# Helix by helix on a hydrolase surface: a binder notebook

The target is bis(5'-nucleosyl)-tetraphosphatase [asymmetrical] from Amygdalobacter; the sequence shown may be one domain of it.

Target: MAREKSCGAIAFTCLNGVRYYVIVQQIDGHHGFPKGHVEGDESEIMTAMREIKEETGLEPKIMHGFRYEDSYLLPNKADTLKQVIYFLAEYSNQILVPQASEIKQIELLPYDEAYQRLEYYSLKRALHLAEHFLQTSK

Starting binder, 65 residues: NESKIKKLSNEEFEILLSIRDALEKAIIIIKFENSDSDKDAQQLIKELKSISKQIEQIGKKYRNQ

Predicted starting complex, target first:
């Protein structure tokens, strides 16, 4: 069985007491979090930080204690298991720079708008768990 | 005998989301492995979509916010 692994993060910032999530729209039009394939001997966090920087220009801080995993069979590739890992990361005072080759746009959205923007239920679930984590850890 | 369900906890809402995620993944697999003319496959897809939609409506109605 072939395997593909990607890592990224649910990135957020707080402005005037309101949490905003970084939602990327990919070239295919679907919305999600910044992520990409593991390269070489990278750890999951190394991959997540590299892909976040490449896709959004951000250098956030990974929060301890949050790791969301999704695994599924790729419908268009026989015998391929896809695994995606999302961390949770906070940033401040940084400018978003979309990677034009992969990212159509980037939006900063509060929870309810981010939730509605995400088409895939796995990503809605990841966002829900992240929001709950942030509400209960402080 | 009240039939009204109390508001869902965050954990209960998460469970409903995980079910909808699994249903969406199953629908995608069935669509890719079967012809659009396969009546049994298309009926199953329709039923799974209906279940997912019903779960979504319950989640909206009873979400604990």
């Amino acid at each position: 069985m072939a395997r593909e692994k990607s890592c990224g993060a649910i990135a957020f910032t707080c402005l005037n007491g309101v949490r905003y999530y970084v939602i990327v729209q990919q070239i295919d039009g679907h919305h999600g979090f910044p992520k990409g394939h593991v390269e070489g001997d990278e750890s999951e966090i190394m991959t997540a930080m590299r892909e976040i920087k490449e896709e959004t220009g951000l250098e956030p801080k990974i929060m301890h204690g949050f790791r969301y995993e999704d695994s599924y069979l790729l419908p268009n590739k026989a015998d391929t298991l896809k695994q995606v890992i999302y961390f949770l990361a906070e940033y401040s005072n940084q400018i978003l720079v979309p990677q034009a080759s992969e990212i159509k746009q980037i939006e900063l959205l509060p929870y309810d708008e981010a939730y509605q923007r995400l088409e895939y239920y796995s990503l809605k679930r990841a966002l829900h768990l992240a929001e709950h984590f942030l509400q209960t850890s402080k | 005998n009240e039939s009204k369900i109390k508001k869902l906890s965050n954990e209960e809402f998460e469970i409903l989301l995980s079910i909808r995620d699994a249903l969406e993944k199953a629908i995608i697999i069935i669509k890719f492995e079967n012809s659009d003319s396969d009546k049994d496959a298309q009926q199953l897809i329709k039923e799974l979509k209906s279940i997912s939609k019903q779960i979504e409506q319950i989640g909206k109605k009873y979400r604990n916010q």

Nothing here is measured at the bench: the structures are modelled, and each effect is called from how a structure prediction model scores the interface.

## Helices 1 and 2 of the binder

The first mutant carries one change, E24Q, in the binder's helix 1. It ranks worse than the starting design, which stays the template. The model settles on no placement for the binder with either side chain, so no contact can explain the drop. Glutamine has nearly the shape of glutamate without its negative charge, but what residue 24 faces is still unknown.

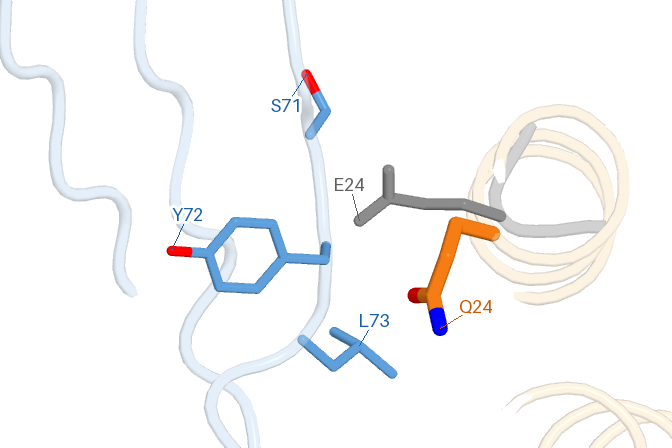
E24Q in the binder, with the old binder laid onto the new pose, near Ser71, Tyr72 and Leu73 of the target; the old side chain is gray, the new one orange and the target blue. In every panel, a dashed line is a polar contact in that particular model; some don't hold up in repeat predictions, and the text doesn't count them.

The next mutant combines E11F, E24Q and I28L in helix 1 with S52L in helix 2. Predicted binding is weaker than the template's, and the template stands. Three of the four changes add or keep greasy side chains, yet the binder still has no settled position on the target. Without contacts, the loss can't be assigned to any one of them.

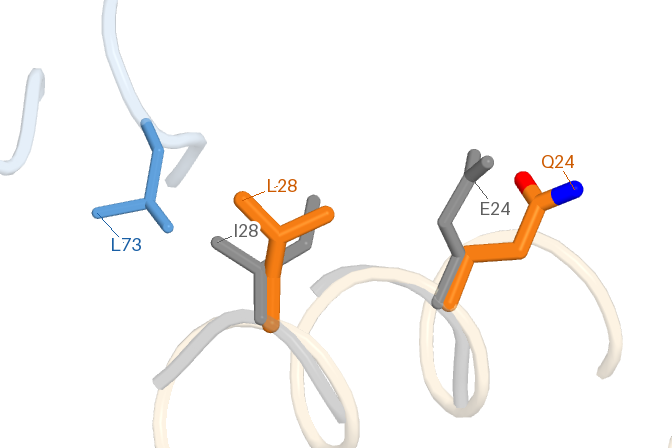
E24Q and I28L in the binder, with the old binder laid onto the new pose, near Leu73 of the target.

D21S in helix 1 and S52M in helix 2 come together in another mutant. It ranks better and becomes the template. The model now places the binder, with Ser21 and Met52 both resting against the target's Tyr121. A likely reason is that an aromatic ring accepts a small side chain and a greasy one more readily than a charged aspartate. The two changes are not tested apart, so neither earns the credit alone.

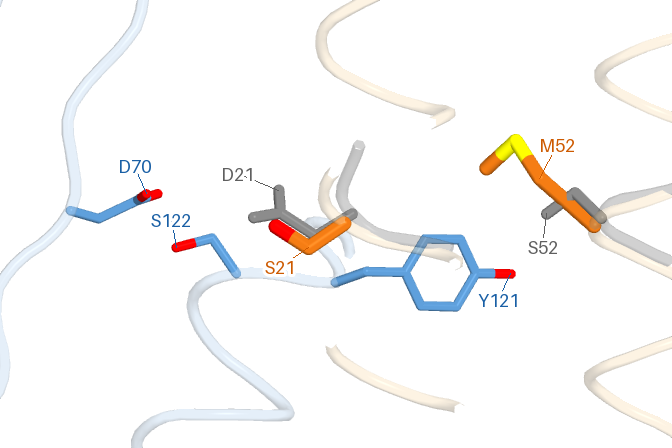
D21S and S52M in the binder, near Asp70, Tyr121 and Ser122 of the target.

## The first half of helix 1

N10S changes a residue near the start of helix 1. The modelled interface improves, and the serine is carried forward. In the template, Asn10 lies against the target's His128 and His132, its side chain hydrogen-bonds to His132, and its backbone hydrogen-bonds to His128. Ser10 keeps the backbone bond, and its side chain now hydrogen-bonds to both histidines. The short hydroxyl probably suits this polar pair better than the bulkier amide.

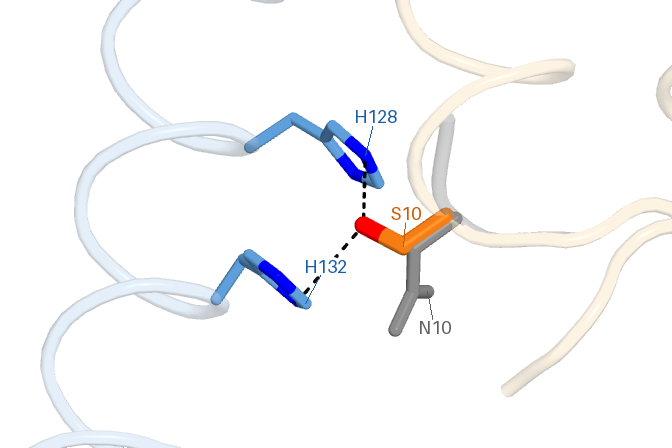
N10S in the binder, near His128 and His132 of the target.

E11D and L17Q, both in helix 1, make up the next mutant. It is far less likely to bind, by the model, and the template is unchanged. Glu11 only grazes the target's His132, whereas Leu17 lies against Tyr115, Lys124, Arg125 and His128. With both changes, the binder loses its settled placement. Swapping a greasy side chain for a polar amide at 17 is the likelier cause, but the pair leaves that unproven.

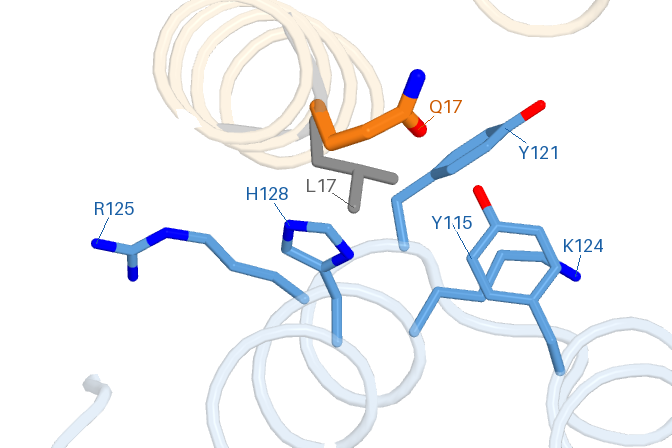
L17Q in the binder, with the variant laid onto the earlier design's pose, near Tyr115, Tyr121, Lys124, Arg125 and His128 of the target.

E14S, one change in the same helix, leaves the ranking about where it was, and the template keeps its glutamate. Glu14 forms a salt bridge with the target's Arg125 and also touches His128 and Leu129. Ser14 gives these up, but hydrogen-bonds to Arg125 through both backbone and side chain. The new bonds may offset the lost charge pair. Elsewhere, the binder's Glu24 loses its contact with Tyr121.

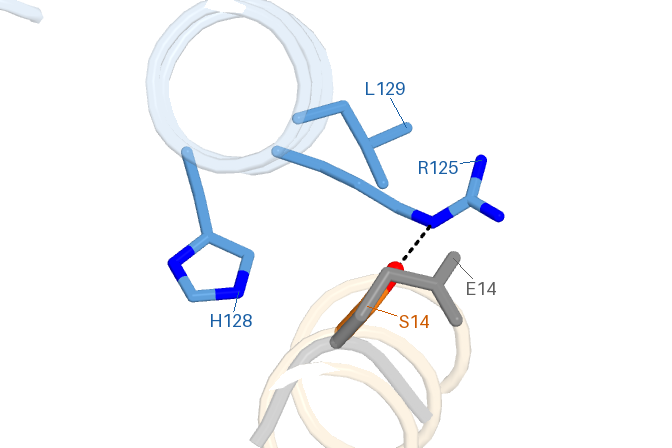
E14S in the binder, near Arg125, His128 and Leu129 of the target.

F13Y in helix 1 is paired with Q65N at the binder's C-terminal end. This mutant ranks worse, and the template stays. Phe13 rests against the target's Tyr115 and His128; Tyr13 does the same and adds a hydrogen bond to Tyr115. Residue 65 has no lasting contact before or after. On contacts alone the tyrosine should do no harm, so they do not explain the result.

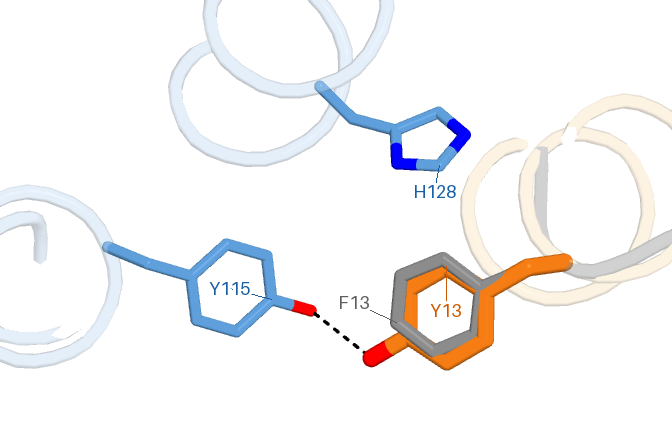
F13Y in the binder, near Tyr115 and His128 of the target.

## The middle of helix 1

R20A trims a long, charged side chain to a methyl group. The mutant ranks better and becomes the template. Both Arg20 and Ala20 touch the target's Tyr121, but the smaller residue probably leaves room for its neighbours. In the new model Leu17 also reaches Tyr121, Glu56 hydrogen-bonds to Tyr115, and the binder's Tyr62 lies against His128.

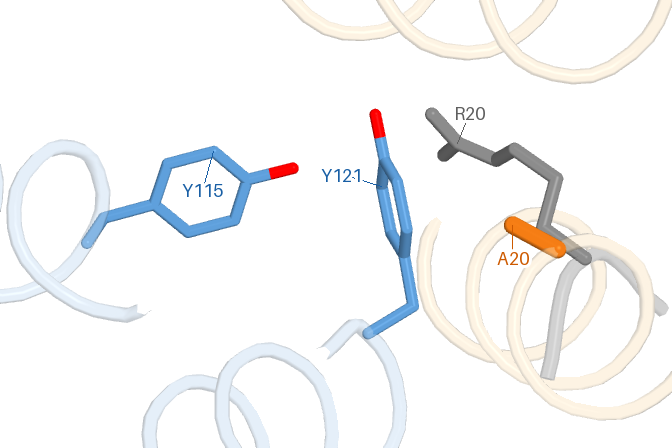
R20A in the binder, near Tyr115 and Tyr121 of the target.

E24Q now returns as a single change, on a binder with a settled pose. Predicted binding is stronger this time, and the glutamine is kept. Glu24 touches the target's Tyr120 and Tyr121, and its side chain hydrogen-bonds to the backbone of Tyr121. Gln24 keeps that bond, adds one to the backbone of Glu119, and stays against Tyr120. Losing a negative charge beside the acidic Glu119 plausibly helps.

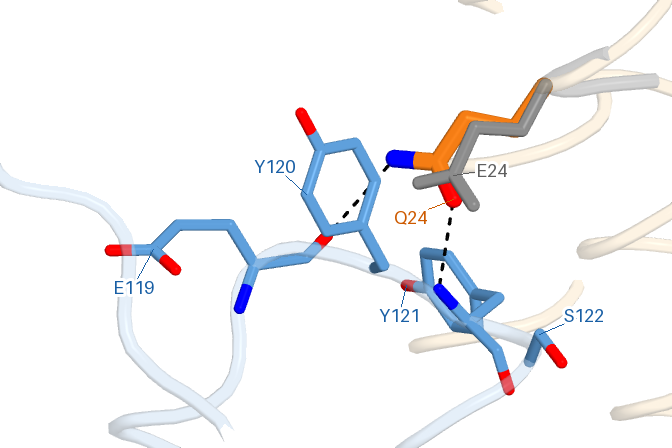
E24Q in the binder, near Glu119, Tyr120, Tyr121 and Ser122 of the target.

## Both helices against the tyrosines

Four changes arrive together: E14S and F32A in helix 1, M52A and K60L in helix 2. The modelled interface improves, and all four enter the template. Ser14 again trades the salt bridge with the target's Arg125 for hydrogen bonds to it. Ala32 keeps the contact with Pro75 but loses the one with Asn76, Ala52 still touches Tyr121, and Leu60 gains a contact with Tyr115.

The neighbours shift too. Glu56 now reaches Tyr121 and forms a salt bridge with Lys124, while Leu17 lets go of Tyr115, Tyr121 and His128. The opposite charges of Glu56 and Lys124 may contribute, but the gain belongs to the set: E14S alone was neutral on an earlier template, and the other three are never tried singly.

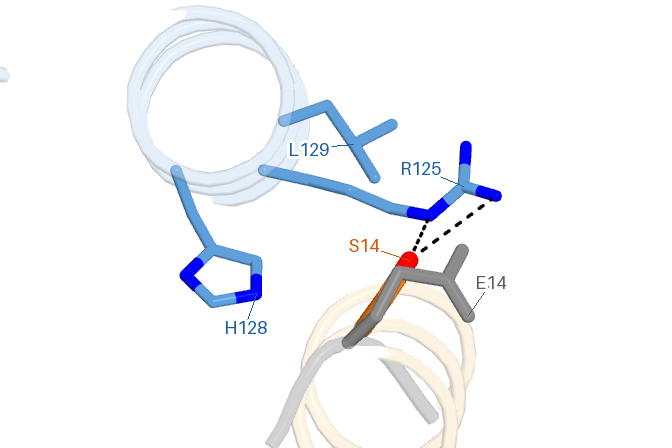
E14S in the binder, near Arg125, His128 and Leu129 of the target.

The next mutant joins I28L in helix 1 to E56A in helix 2. It ranks far worse, and the template stands. Ile28 rests against the target's Pro75, which Leu28 only grazes. Glu56 hydrogen-bonds to Tyr115, pairs with Lys124 and touches Tyr121; Ala56 keeps only the last of these. Leu17 regains Tyr115, without rescuing the design. Losing a charged, hydrogen-bonding side chain probably costs more than the small shift at 28, though the two are not separated.

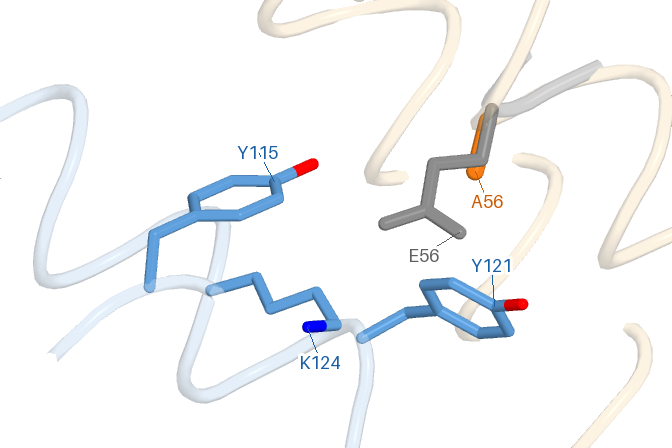
E56A in the binder, near Tyr115, Tyr121 and Lys124 of the target.

## The second half of helix 1 and the loop after it

K25H is a single change, and the mutant ranks level with the template, which is kept. Lys25 forms a salt bridge with the target's Asp70, hydrogen-bonds to the backbone of Ser71 and lies against Tyr72. His25 retains only the contact with Tyr72. That aromatic neighbour may suit the histidine ring well enough to offset the lost polar contacts.

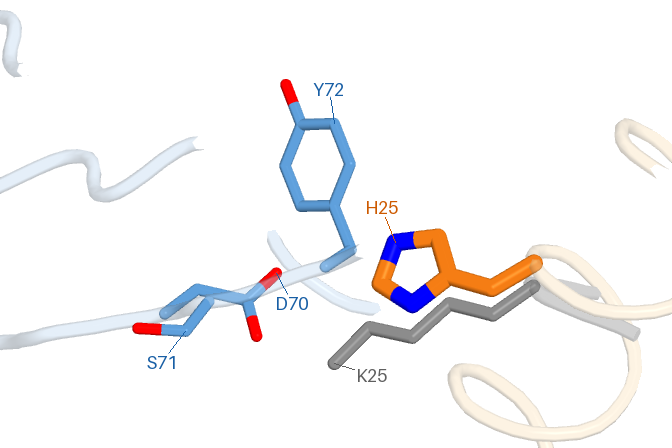
K25H in the binder, near Asp70, Ser71 and Tyr72 of the target.

S21Y puts a large aromatic side chain in place of a small one. The modelled interface deteriorates, and Ser21 remains. Tyr21 still touches the target's Tyr121 and Ser122, and adds a hydrogen bond to Asp70. Around it, however, Lys25 loses its bonds to Asp70 and Ser71, and Ser18 loses Arg125. New contacts from Leu17, Glu56 and Arg63 to target tyrosines do not make up for this. The bulk of tyrosine probably disturbs its neighbours.

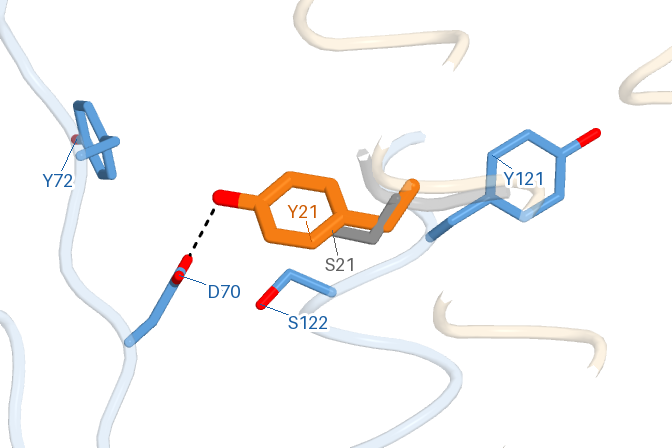
S21Y in the binder, near Asp70, Tyr72, Tyr121 and Ser122 of the target.

N34F lies in the loop between the helices. The ranking hardly moves, and the template keeps asparagine. Neither side chain has a lasting contact with the target, so even a change from polar to large and aromatic has little to act on.

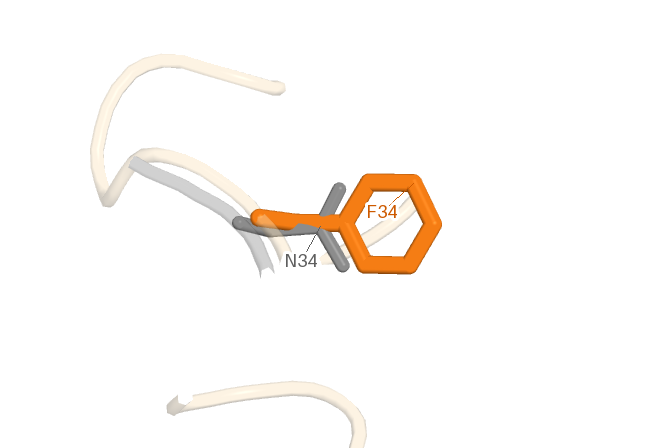
N34F in the binder, with no target residue close enough to be drawn.

## Along helix 1 and out to the C-terminal end

S10T, S14P, L17Q and I28V are spread along helix 1 in one mutant. Its predicted binding is far weaker, and none is kept. In the template, Ser10 hydrogen-bonds to the target's His128 and His132, Ser14 to Arg125, Leu17 lies against Lys124 and Arg125, and Ile28 against Pro75. The mutant has no settled placement, so all of this goes. Proline fits poorly inside a helix and is a likely contributor, but four changes at once hide the share of each.

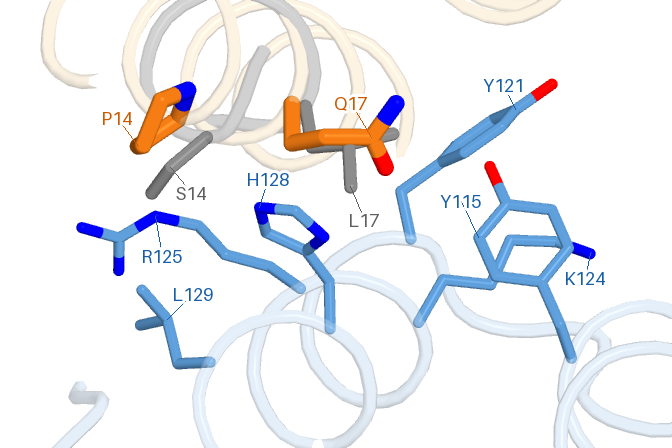
L17Q and S14P in the binder, with the variant laid onto the earlier design's pose, near Tyr115, Tyr121, Lys124, Arg125, His128 and Leu129 of the target.

Q24L is a single change at a familiar position. The mutant is far less likely to bind, by the model, and Gln24 stays. The glutamine side chain hydrogen-bonds to the backbone of the target's Glu119 and Tyr121 and rests against Tyr120 and Tyr121. Leucine can form no such bonds, which probably accounts for the loss; it merely brushes Tyr120.

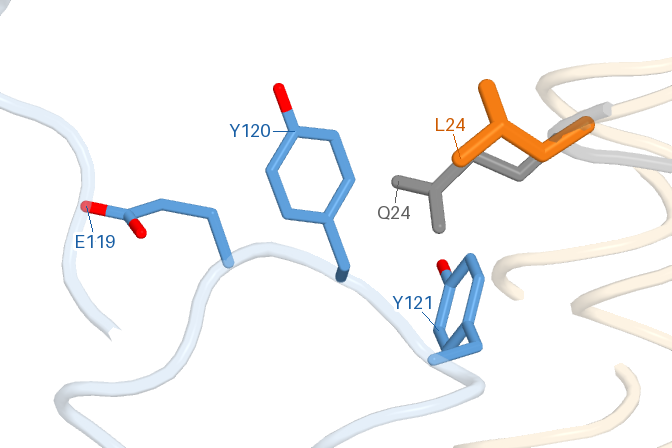
Q24L in the binder, near Glu119, Tyr120 and Tyr121 of the target.

L60R in helix 2 and R63K in the loop after it form the last mutant. It ranks about the same, and the template is retained. Arg60 lies against the target's Tyr115 as Leu60 does, perhaps because its long chain also offers a greasy surface. Lys63 loses the salt bridge that Arg63 makes with Asp112 and only skims Tyr111. Glu56 also lets go of Lys124, with no visible penalty overall.

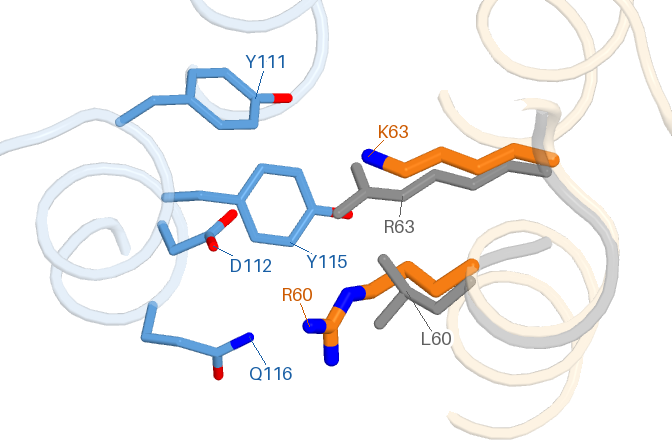
L60R and R63K in the binder, near Tyr111, Asp112, Tyr115 and Gln116 of the target.

## The best design

The overall best is the mutant that brought in E14S, F32A, M52A and K60L on top of D21S, N10S, R20A and E24Q. It ranks far better than the starting design, and the model places it with confidence.

Final binder: NESKIKKLSSEEFSILLSIASALQKAIIIIKAENSDSDKDAQQLIKELKSIAKQIEQIGLKYRNQ

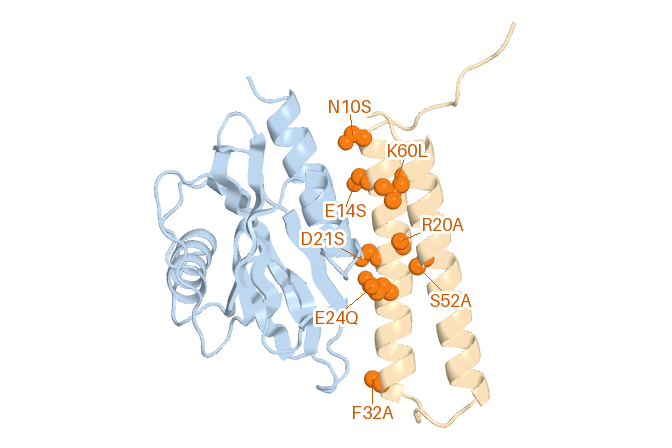
The whole final complex, with the target pale blue, the binder pale orange and the side chains that differ from the start as orange spheres.

## What this target wants from a binder

The predictions favor a helix 1 that runs from the target's His128 and His132, past Arg125 and Tyr121, to Pro75, with helix 2 closing on Tyr115 and Tyr121.

The clearest lessons come from single changes. Position 24 wants a neutral side chain that hydrogen-bonds to the backbone of Glu119 and Tyr121: glutamine beats glutamate once the binder is placed, and leucine fails badly. Position 20 favors small alanine over arginine beside Tyr121, position 21 small serine over tyrosine, and position 10 serine over asparagine between the two histidines.

Other lessons carry more doubt. Leucine at 17 looks important beside Lys124 and Arg125, since both mutants with glutamine there fall far, but each has other changes. Phenylalanine at 13, isoleucine at 28 and glutamate at 56 are also best kept on present evidence, though none is tested alone. Proline at 14 is best avoided, while serine or glutamate serves there.

Positions 25 and 34 tolerate change, as do 60 and 63 together. A lost salt bridge at the edge need not matter; bulk near Tyr121, or a greasy side chain where the target's backbone offers hydrogen bonds, is predicted to cost more.